Substitutions in a nanobody against an Albimonas response regulator

The target is a response regulator receiver domain-containing protein from Albimonas: MTPIPLIALVDDDAPFLRAMESLMRALGWRAEGFSSAEGFLGSTARTEAACIVSDVQMPGMGGMELMRRLAAEGGGAPVILVTARTEARLDEEARAGGALCLLRKPVEPQALIDCVSRALDAA

The starting nanobody, numbered sequentially along its chain, is: QVQLQESGGGLVQPGGSLRLSCAASGSISSFFLLGWYRQAPGKQRELVAAIIGEDSLMYADSVKGRFTISRDNAKNTVYLQMNSLKPEDTAVYYCTAFSLEEQEQYWGQGTQVTVSS

The two are predicted to dock like this:
């Protein structure tokens, strides 16, 4: 029996975090929300998470830098980036940085679920 | 608020079949997720099958090809057809519904399925 995967959710928008946590749990996954990249990095979820969903723009460390830090650790969990920004270059920056997906806010729930499912299947 | 009530559980021999039903006290057409979880003694509750959005289906790997989830919106009922049952399928099965708008998950009280030779 495989353990239930943990989805880490990193976003400074608390209502959005709560909504995403509820959705992930409804799908049968464990979920833990973090209001900052720094909070996530200081937690046991840093090594336990099977998938990381992070906002690109946050106070302090943003999602692109979080992803870069995790890649430097070697073989971290897949990262899904979420953003309210509209610049087309972000798609290439996310891909070049190794993100599994870049999703635009307002996030379509099915699109997030599909990306998380892909992350968990690749693990 | 919606109430969910499971039925159709029971004792069955390995290789047998059961059909679980979940009757809802209100419309099921507005829920983002309709599904079945199960919990065996001493284990964590796990998702077995779900209908997501309008028609996307999700199954646990352990039940793919053996179980089929479906719904009848007119009867406000969700079904789980369980074929080729194994002793490992023994568990309490729970119906669930998740409202995306309310961010609320609803649960039934559970129905026991026992697969034993």
């Amino acid at each position: 029996m495989t353990p239930i995967p943990l989805i880490a959710l990193v976003d400074d928008d608390a209502p959005f975090l709560r909504a995403m946590e509820s959705l992930m749990r409804a799908l049968g996954w464990r979920a833990e929300g973090f209001s900052s990249a720094e909070g996530f990095l200081g937690s046991t979820a840093r090594t336990e998470a099977a998938c990381i969903v992070s906002d690109v723009q946050m106070p302090g460390m943003g999602g692109m830098e979080l992803m870069r830090r995790l890649a430097a650790e070697g073989g971290g969990a897949p990262v899904i980036l979420v953003t309210a920004r509209t610049e087309a270059r972000l798609d290439e920056e996310a891909r070049a940085g190794g993100a599994l997906c870049l999703l635009r806010k307002p996030v379509e729930p099915q699109a997030l679920i599909d990306c998380v499912s892909r992350a968990l299947d690749a693990a | 608020q919606v109430q969910l009530q499971e039925s159709g559980g029971g004792l069955v021999q390995p290789g047998g079949s059961l059909r679980l039903s979940c009757a809802a006290s209100g419309s099921i057409s507005s829920f983002f997720l309709l599904g079945w979880y199960r919990q065996a003694p001493g284990k964590q509750r796990e998702l077995v099958a779900a209908i997501i959005g309008e028609d996307s289906l999700m199954y646990a790997d352990s039940v793919k090809g053996r179980f089929t989830i479906s719904r009848d919106n007119a009867k406000n009922t969700v079904y789980l057809q369980m074929n080729s049952l194994k002793p490992e399928d023994t568990a309490v099965y729970y119906c669930t519904a998740f409202s995306l708008e309310e961010q609320e998950q609803y649960w039934g009280q559970g129905t026991q399925v026992t697969v034993s030779s």

All structures and effects on binding described here are computed by a model, and none is measured.

What does Gln105→Met, in the nanobody's CDR3 loop, do to the starting design? It is expected to hurt. Gln105 rests against the target's Ala26, and with methionine there the model cannot place the nanobody reliably. The substitution trades a polar amide for a nonpolar side chain of similar length, which might seem to suit alanine, so the contact does not explain the loss. The starting design remains the running best.

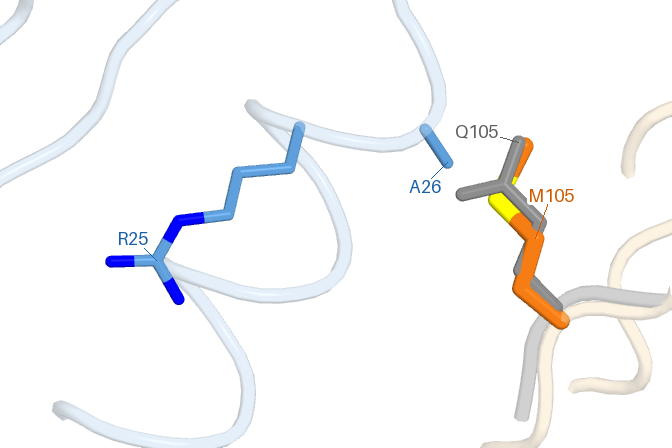
Gln105→Met overlaid on the earlier pose, with the old side chain gray, the new one orange, and target residues Arg25 and Ala26 blue. The close-ups each come from a single predicted structure, whose polar contacts are dashed; the description keeps to bonds found in a majority of the models.

How does the design fare with Phe32→Asn in CDR1? It comes out behind in the prediction. Phe32 covers a nonpolar patch formed by the target's Leu23, Pro109 and Ile113, whereas the variant has no dependable binding arrangement. Asparagine is smaller and polar, so it probably covers that patch poorly.

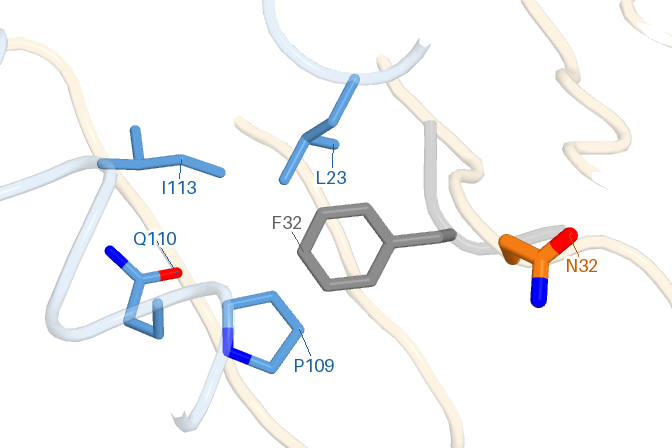
Phe32→Asn beside target residues Leu23, Pro109, Gln110 and Ile113.

What follows from Phe98→Ile in CDR3? By the model, the nanobody is less likely to bind. Phe98 lies along a target helix, touching Ser22, Leu23 and Ala26. The variant's placement is uncertain, but a reasonable inference is that isoleucine, though hydrophobic, cannot span a helical turn as the broad ring does.

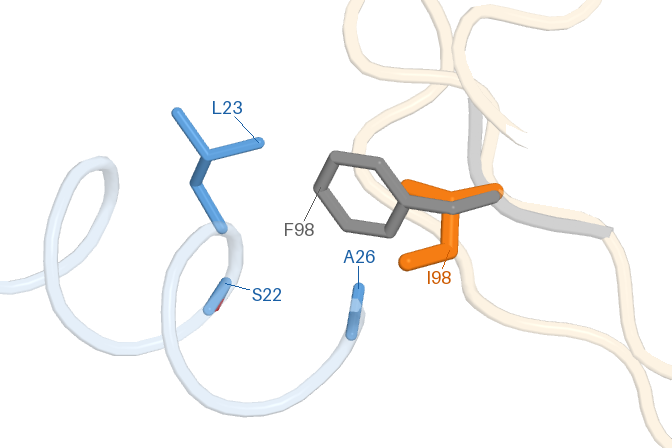
Phe98→Ile superimposed on the earlier pose, with target residues Ser22, Leu23 and Ala26.

Back in CDR1, what is the effect of Phe32→Leu? This substitution is expected to hurt, and its contacts cannot be assigned with confidence. Leucine keeps the nonpolar character that Phe32 presents to the target's Leu23, Pro109 and Ile113. The loss suggests that the ring's size or flat shape matters as well.

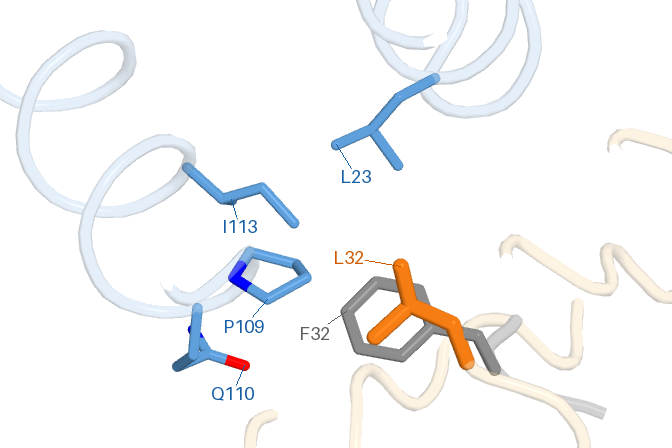
Phe32→Leu with the target's Leu23, Pro109, Gln110 and Ile113.

Where does Phe98→Ser leave the design? It falls behind the running best in the prediction, with no well-defined complex. Serine offers a short, polar side chain in place of the ring that meets the target's Ser22, Leu23 and Ala26, so much of that packing is presumably lost.

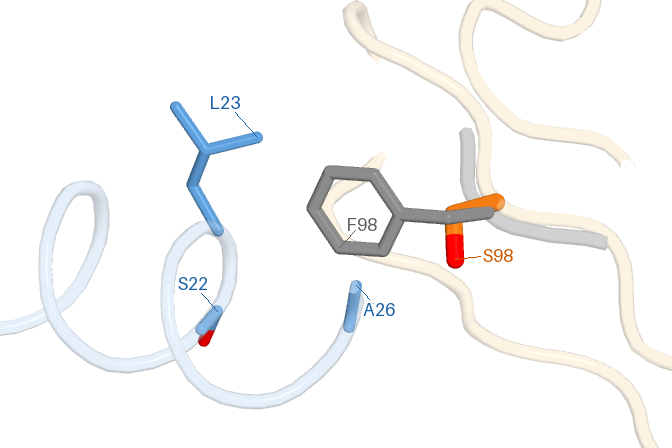
Phe98→Ser laid over the earlier pose, near target residues Ser22, Leu23 and Ala26.

Does Gln105→Val help or hurt? The model expects it to hurt. Glutamine reaches the target's Ala26, while the valine variant yields no trustworthy contacts. Valine is shorter and branches next to the backbone, so it may lack the reach or flexibility that this position needs.

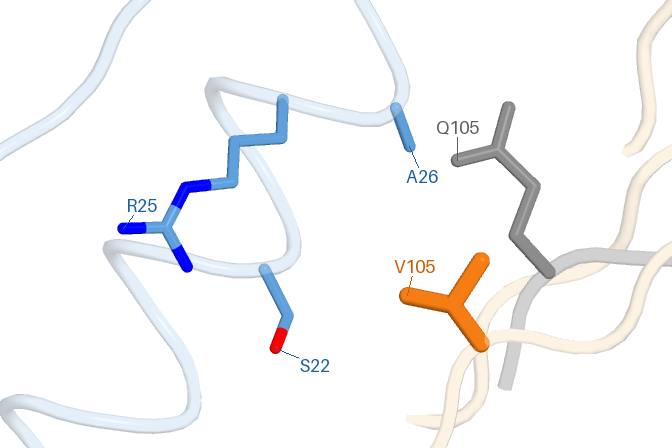
Gln105→Val next to target residues Ser22, Arg25 and Ala26.

What happens when Phe98→Asp puts a negative charge in CDR3? Binding becomes less likely by the model, which finds no convincing fit. The ring's partners on the target, Ser22, Leu23 and Ala26, offer no opposite charge. Aspartate would probably give up both nonpolar packing and favorable contact with water if buried there.

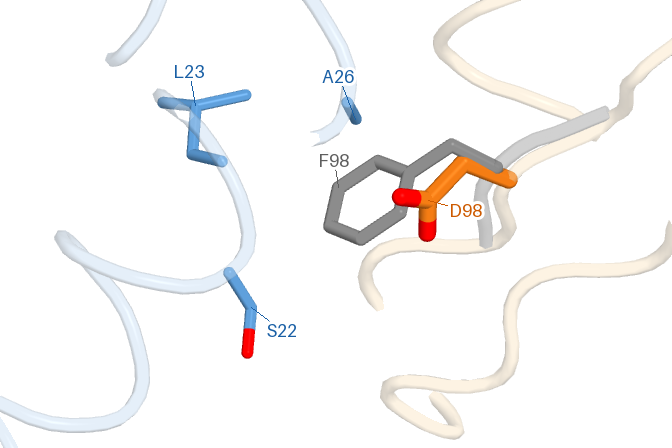
Phe98→Asp overlaid on the earlier pose, facing the target's Ser22, Leu23 and Ala26.

How does Phe32→Ile compare with the running best? It comes out behind in the prediction. The packing of Phe32 against the target's Leu23, Pro109 and Ile113 gives way to an uncertain pose. With asparagine, leucine and isoleucine all losing here, the simplest reading is that this patch prefers a large aromatic surface.

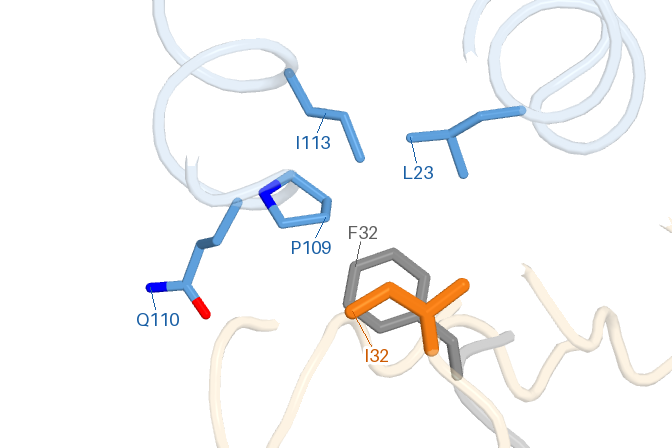
Phe32→Ile alongside target residues Leu23, Pro109, Gln110 and Ile113.

In CDR2, what comes of Ile52→Gly? The step is expected to hurt. Ile52 makes a hydrophobic contact with the target's Leu27, and without it the model does not settle on a placement. Glycine removes the side chain and loosens the backbone, and either effect could contribute.

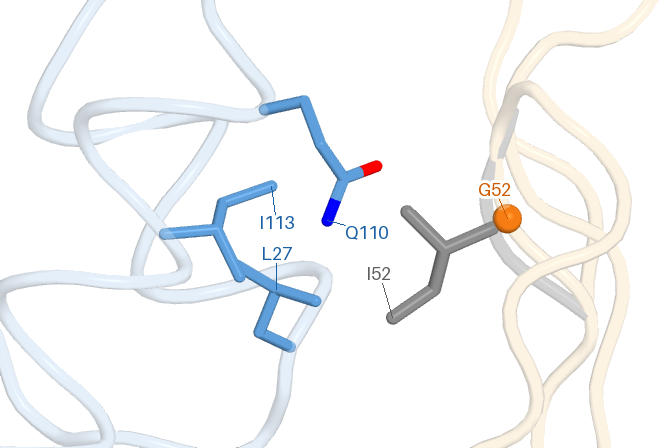
Ile52→Gly set on the earlier pose, with target residues Leu27, Gln110 and Ile113.

What does the model make of Gln105→Phe? It rates the variant less likely to bind. Glutamine's partner is the target's small Ala26, and no reliable structure shows where the ring would go. Phenylalanine may be too bulky or rigid for this spot. The starting design is still the running best.

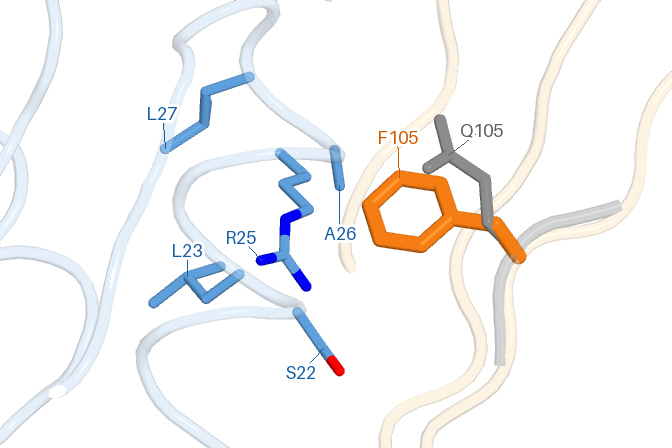
Gln105→Phe superimposed on the earlier pose, among target residues Ser22, Leu23, Arg25, Ala26 and Leu27.

What is the result of Asp55→Gly in CDR2? It comes out ahead in the prediction and becomes the running best. Neither aspartate nor glycine keeps a consistent contact with the target, so contacts do not explain the gain. Glycine may let the loop turn more easily, or removing the charge may be useful. The next step starts from the Gly55 design.

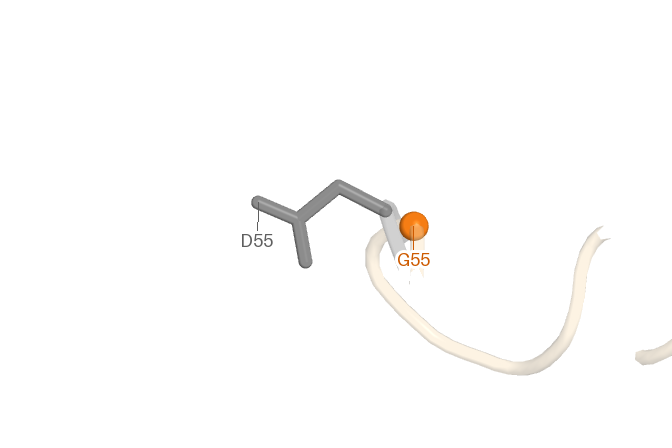
Asp55→Gly, with no target residue near enough to be drawn.

With Gly55 in place, how does Ile52→Met fare? It lands far behind in the prediction. Isoleucine sits against the target's Leu27, but the methionine variant cannot be positioned with confidence. Since both glycine and a longer hydrophobic chain lose here, the compact, branched shape of isoleucine seems to matter.

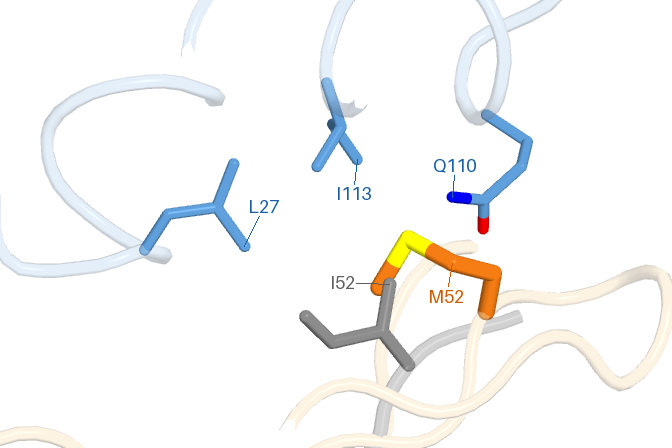
Ile52→Met near the target's Leu27, Gln110 and Ile113.

What does Leu33→Gln do in CDR1? It is expected to hurt badly. In the running best, Leu33 touches the target's Ala26 and Leu27, and with glutamine the modelled complex becomes unreliable. Those nonpolar side chains cannot form hydrogen bonds with an amide, which plausibly makes glutamine costly to bury.

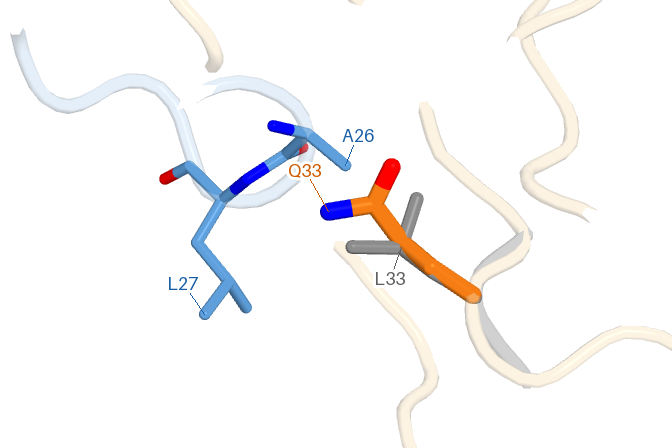
Leu33→Gln laid over the earlier pose, beside target residues Ala26 and Leu27.

How does the design respond to Gln103→Ile in CDR3? The prediction is essentially unchanged, and the running best keeps glutamine. Gln103 both touches the target's Ala19 and forms a hydrogen bond to its backbone, while isoleucine retains only the packing. Either that bond contributes little, or the more nonpolar contact makes up for it.

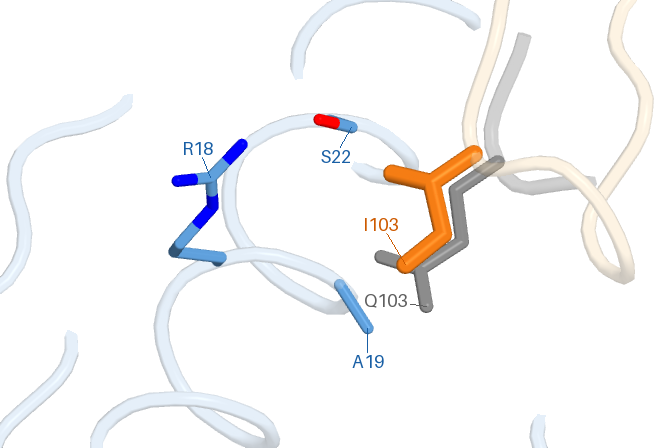
Gln103→Ile with target residues Arg18, Ala19 and Ser22.

Which way does Gln105→Ile move the prediction? The nanobody is far less likely to bind, by the model. Glutamine's contact with the target's Ala26 has no dependable counterpart in the variant. Isoleucine branches next to the backbone just as valine does, which supports the idea that this shape fits poorly at position 105.

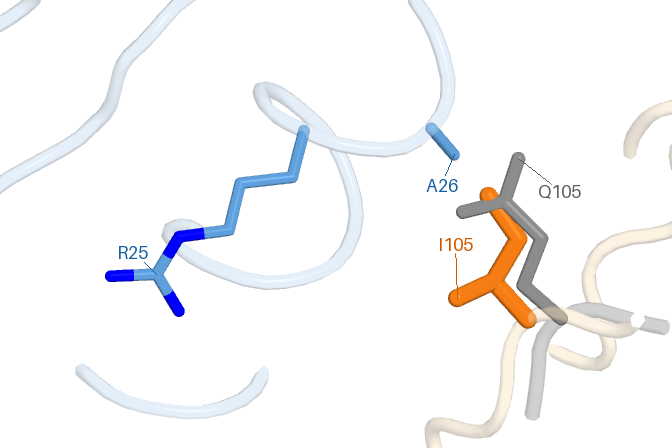
Gln105→Ile beside the target's Arg25 and Ala26.

What is the outcome of Phe98→Thr? It comes out far behind in the prediction, and its pose is unresolved. Threonine is small and partly polar, and probably cannot replace the ring across the target's Ser22, Leu23 and Ala26. Isoleucine, serine, aspartate and threonine differ widely in polarity, but all lack that broad aromatic face.

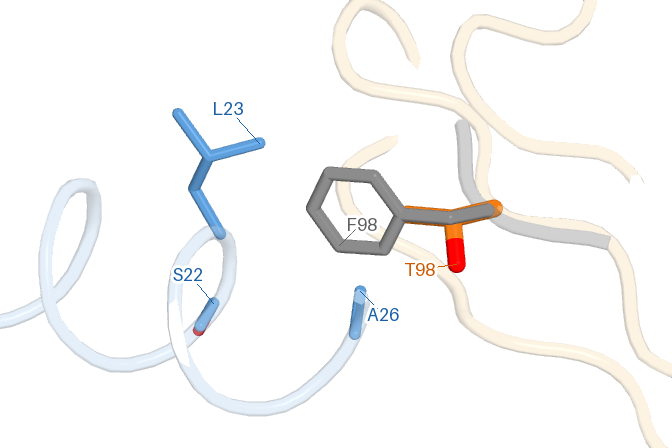
Phe98→Thr overlaid on the earlier pose, with target residues Ser22, Leu23 and Ala26.

What happens with Leu33→Ile, which moves the side chain's branch point? It is expected to help, and Ile33 joins Gly55 in the running best. Isoleucine meets the same target residues as leucine, Ala26 and Leu27, and the nanobody's Met58 gains a contact with that Leu27. Unlike glutamine, isoleucine keeps the site nonpolar, and its shape may let neighboring side chains settle more closely.

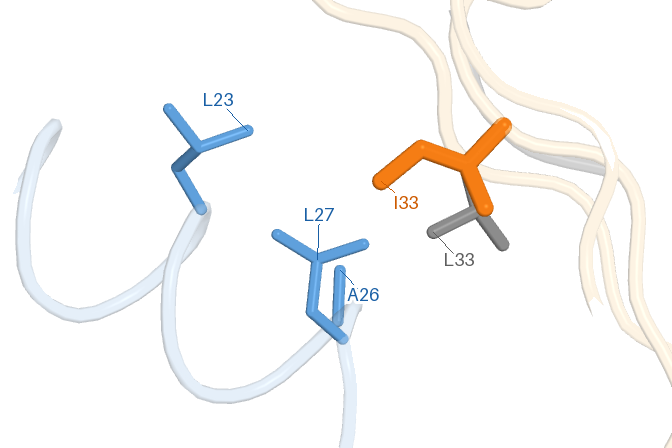
Leu33→Ile among target residues Leu23, Ala26 and Leu27.

In CDR2, how does Ser56→Ala turn out? The model puts it behind the running best, so serine stays. Both side chains only graze the target's Gln110, which leaves the loss unexplained by contacts. The serine hydroxyl might support the loop's shape or its interaction with water.

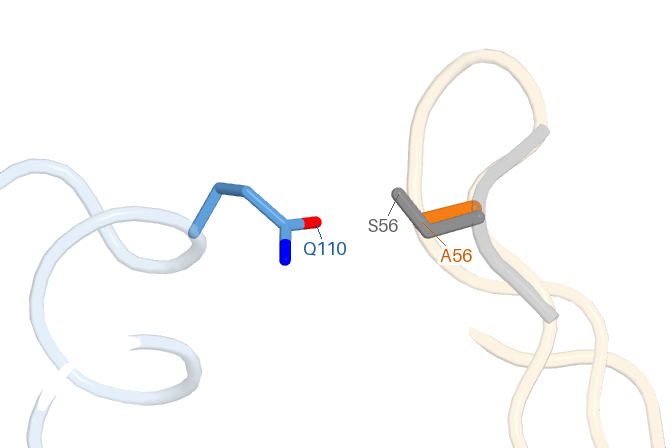
Ser56→Ala near the target's Gln110.

What does Gln105→Met do in a design that carries Gly55 and Ile33? Here it comes out ahead in the prediction and is kept. Methionine rests on the target's Ala26 as glutamine does, and the nanobody's framework Leu47 regains a contact with the target's Leu27 that the starting design also has. A flexible, unbranched chain may suit this site where valine, isoleucine and phenylalanine do not. Yet the same substitution is expected to hurt the starting design, so its benefit appears to depend on Gly55, Ile33 or both, and these steps do not separate the two.

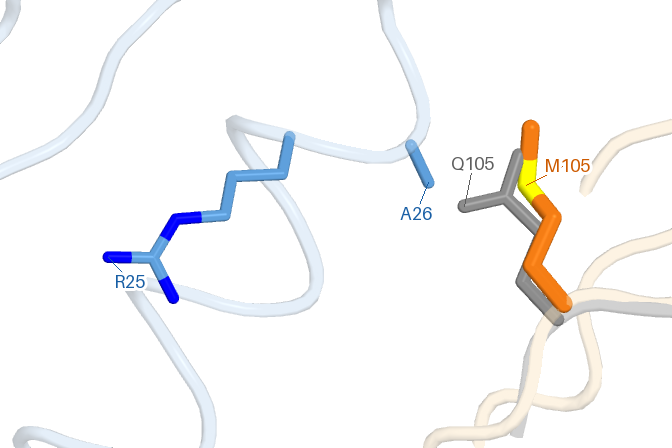
Gln105→Met next to target residues Arg25 and Ala26.

The best design overall combines Leu33→Ile, Asp55→Gly and Gln105→Met. It has a confidently modelled interface and comes out far ahead of the start in the prediction. Its sequence is: QVQLQESGGGLVQPGGSLRLSCAASGSISSFFILGWYRQAPGKQRELVAAIIGEGSLMYADSVKGRFTISRDNAKNTVYLQMNSLKPEDTAVYYCTAFSLEEQEMYWGQGTQVTVSS

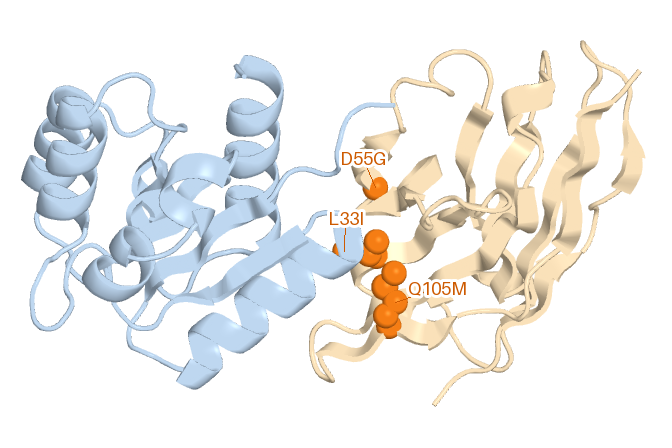
The whole final complex, with the target pale blue, the nanobody pale orange, and the side chains that differ from the start as orange spheres.

Against this target, the predictions favor a closely fitted hydrophobic surface over the helix bearing Ser22, Leu23, Ala26 and Leu27, extending to Pro109 and Ile113. On the nanobody, they favor aromatic rings at Phe32, which bridges the target's Leu23, Pro109 and Ile113, and at Phe98, which covers its Ser22, Leu23 and Ala26. Around the target's Leu27 they prefer isoleucine at nanobody positions 33 and 52. Methionine is favored at 105 once Ile33 and Gly55 are present, while position 103 accepts glutamine or isoleucine. In CDR2, Gly55 and Ser56 are preferred despite making little or no contact.

Other nanobody residues complete the modelled interface, although no step tests them. Tyr37 forms hydrogen bonds to the target's backbone at Ala26 and Gly28, and Leu47, Met58 and Leu100 meet the target's Leu27, Trp29 and Pro109, respectively.

The predictions argue against smaller or polar replacements for the nanobody's Phe32 and Phe98, a polar side chain at 33, glycine or methionine at 52, and valine, isoleucine or phenylalanine at 105. They favor keeping the two rings and refining the shapes around them, with each substitution judged in the design that will carry it.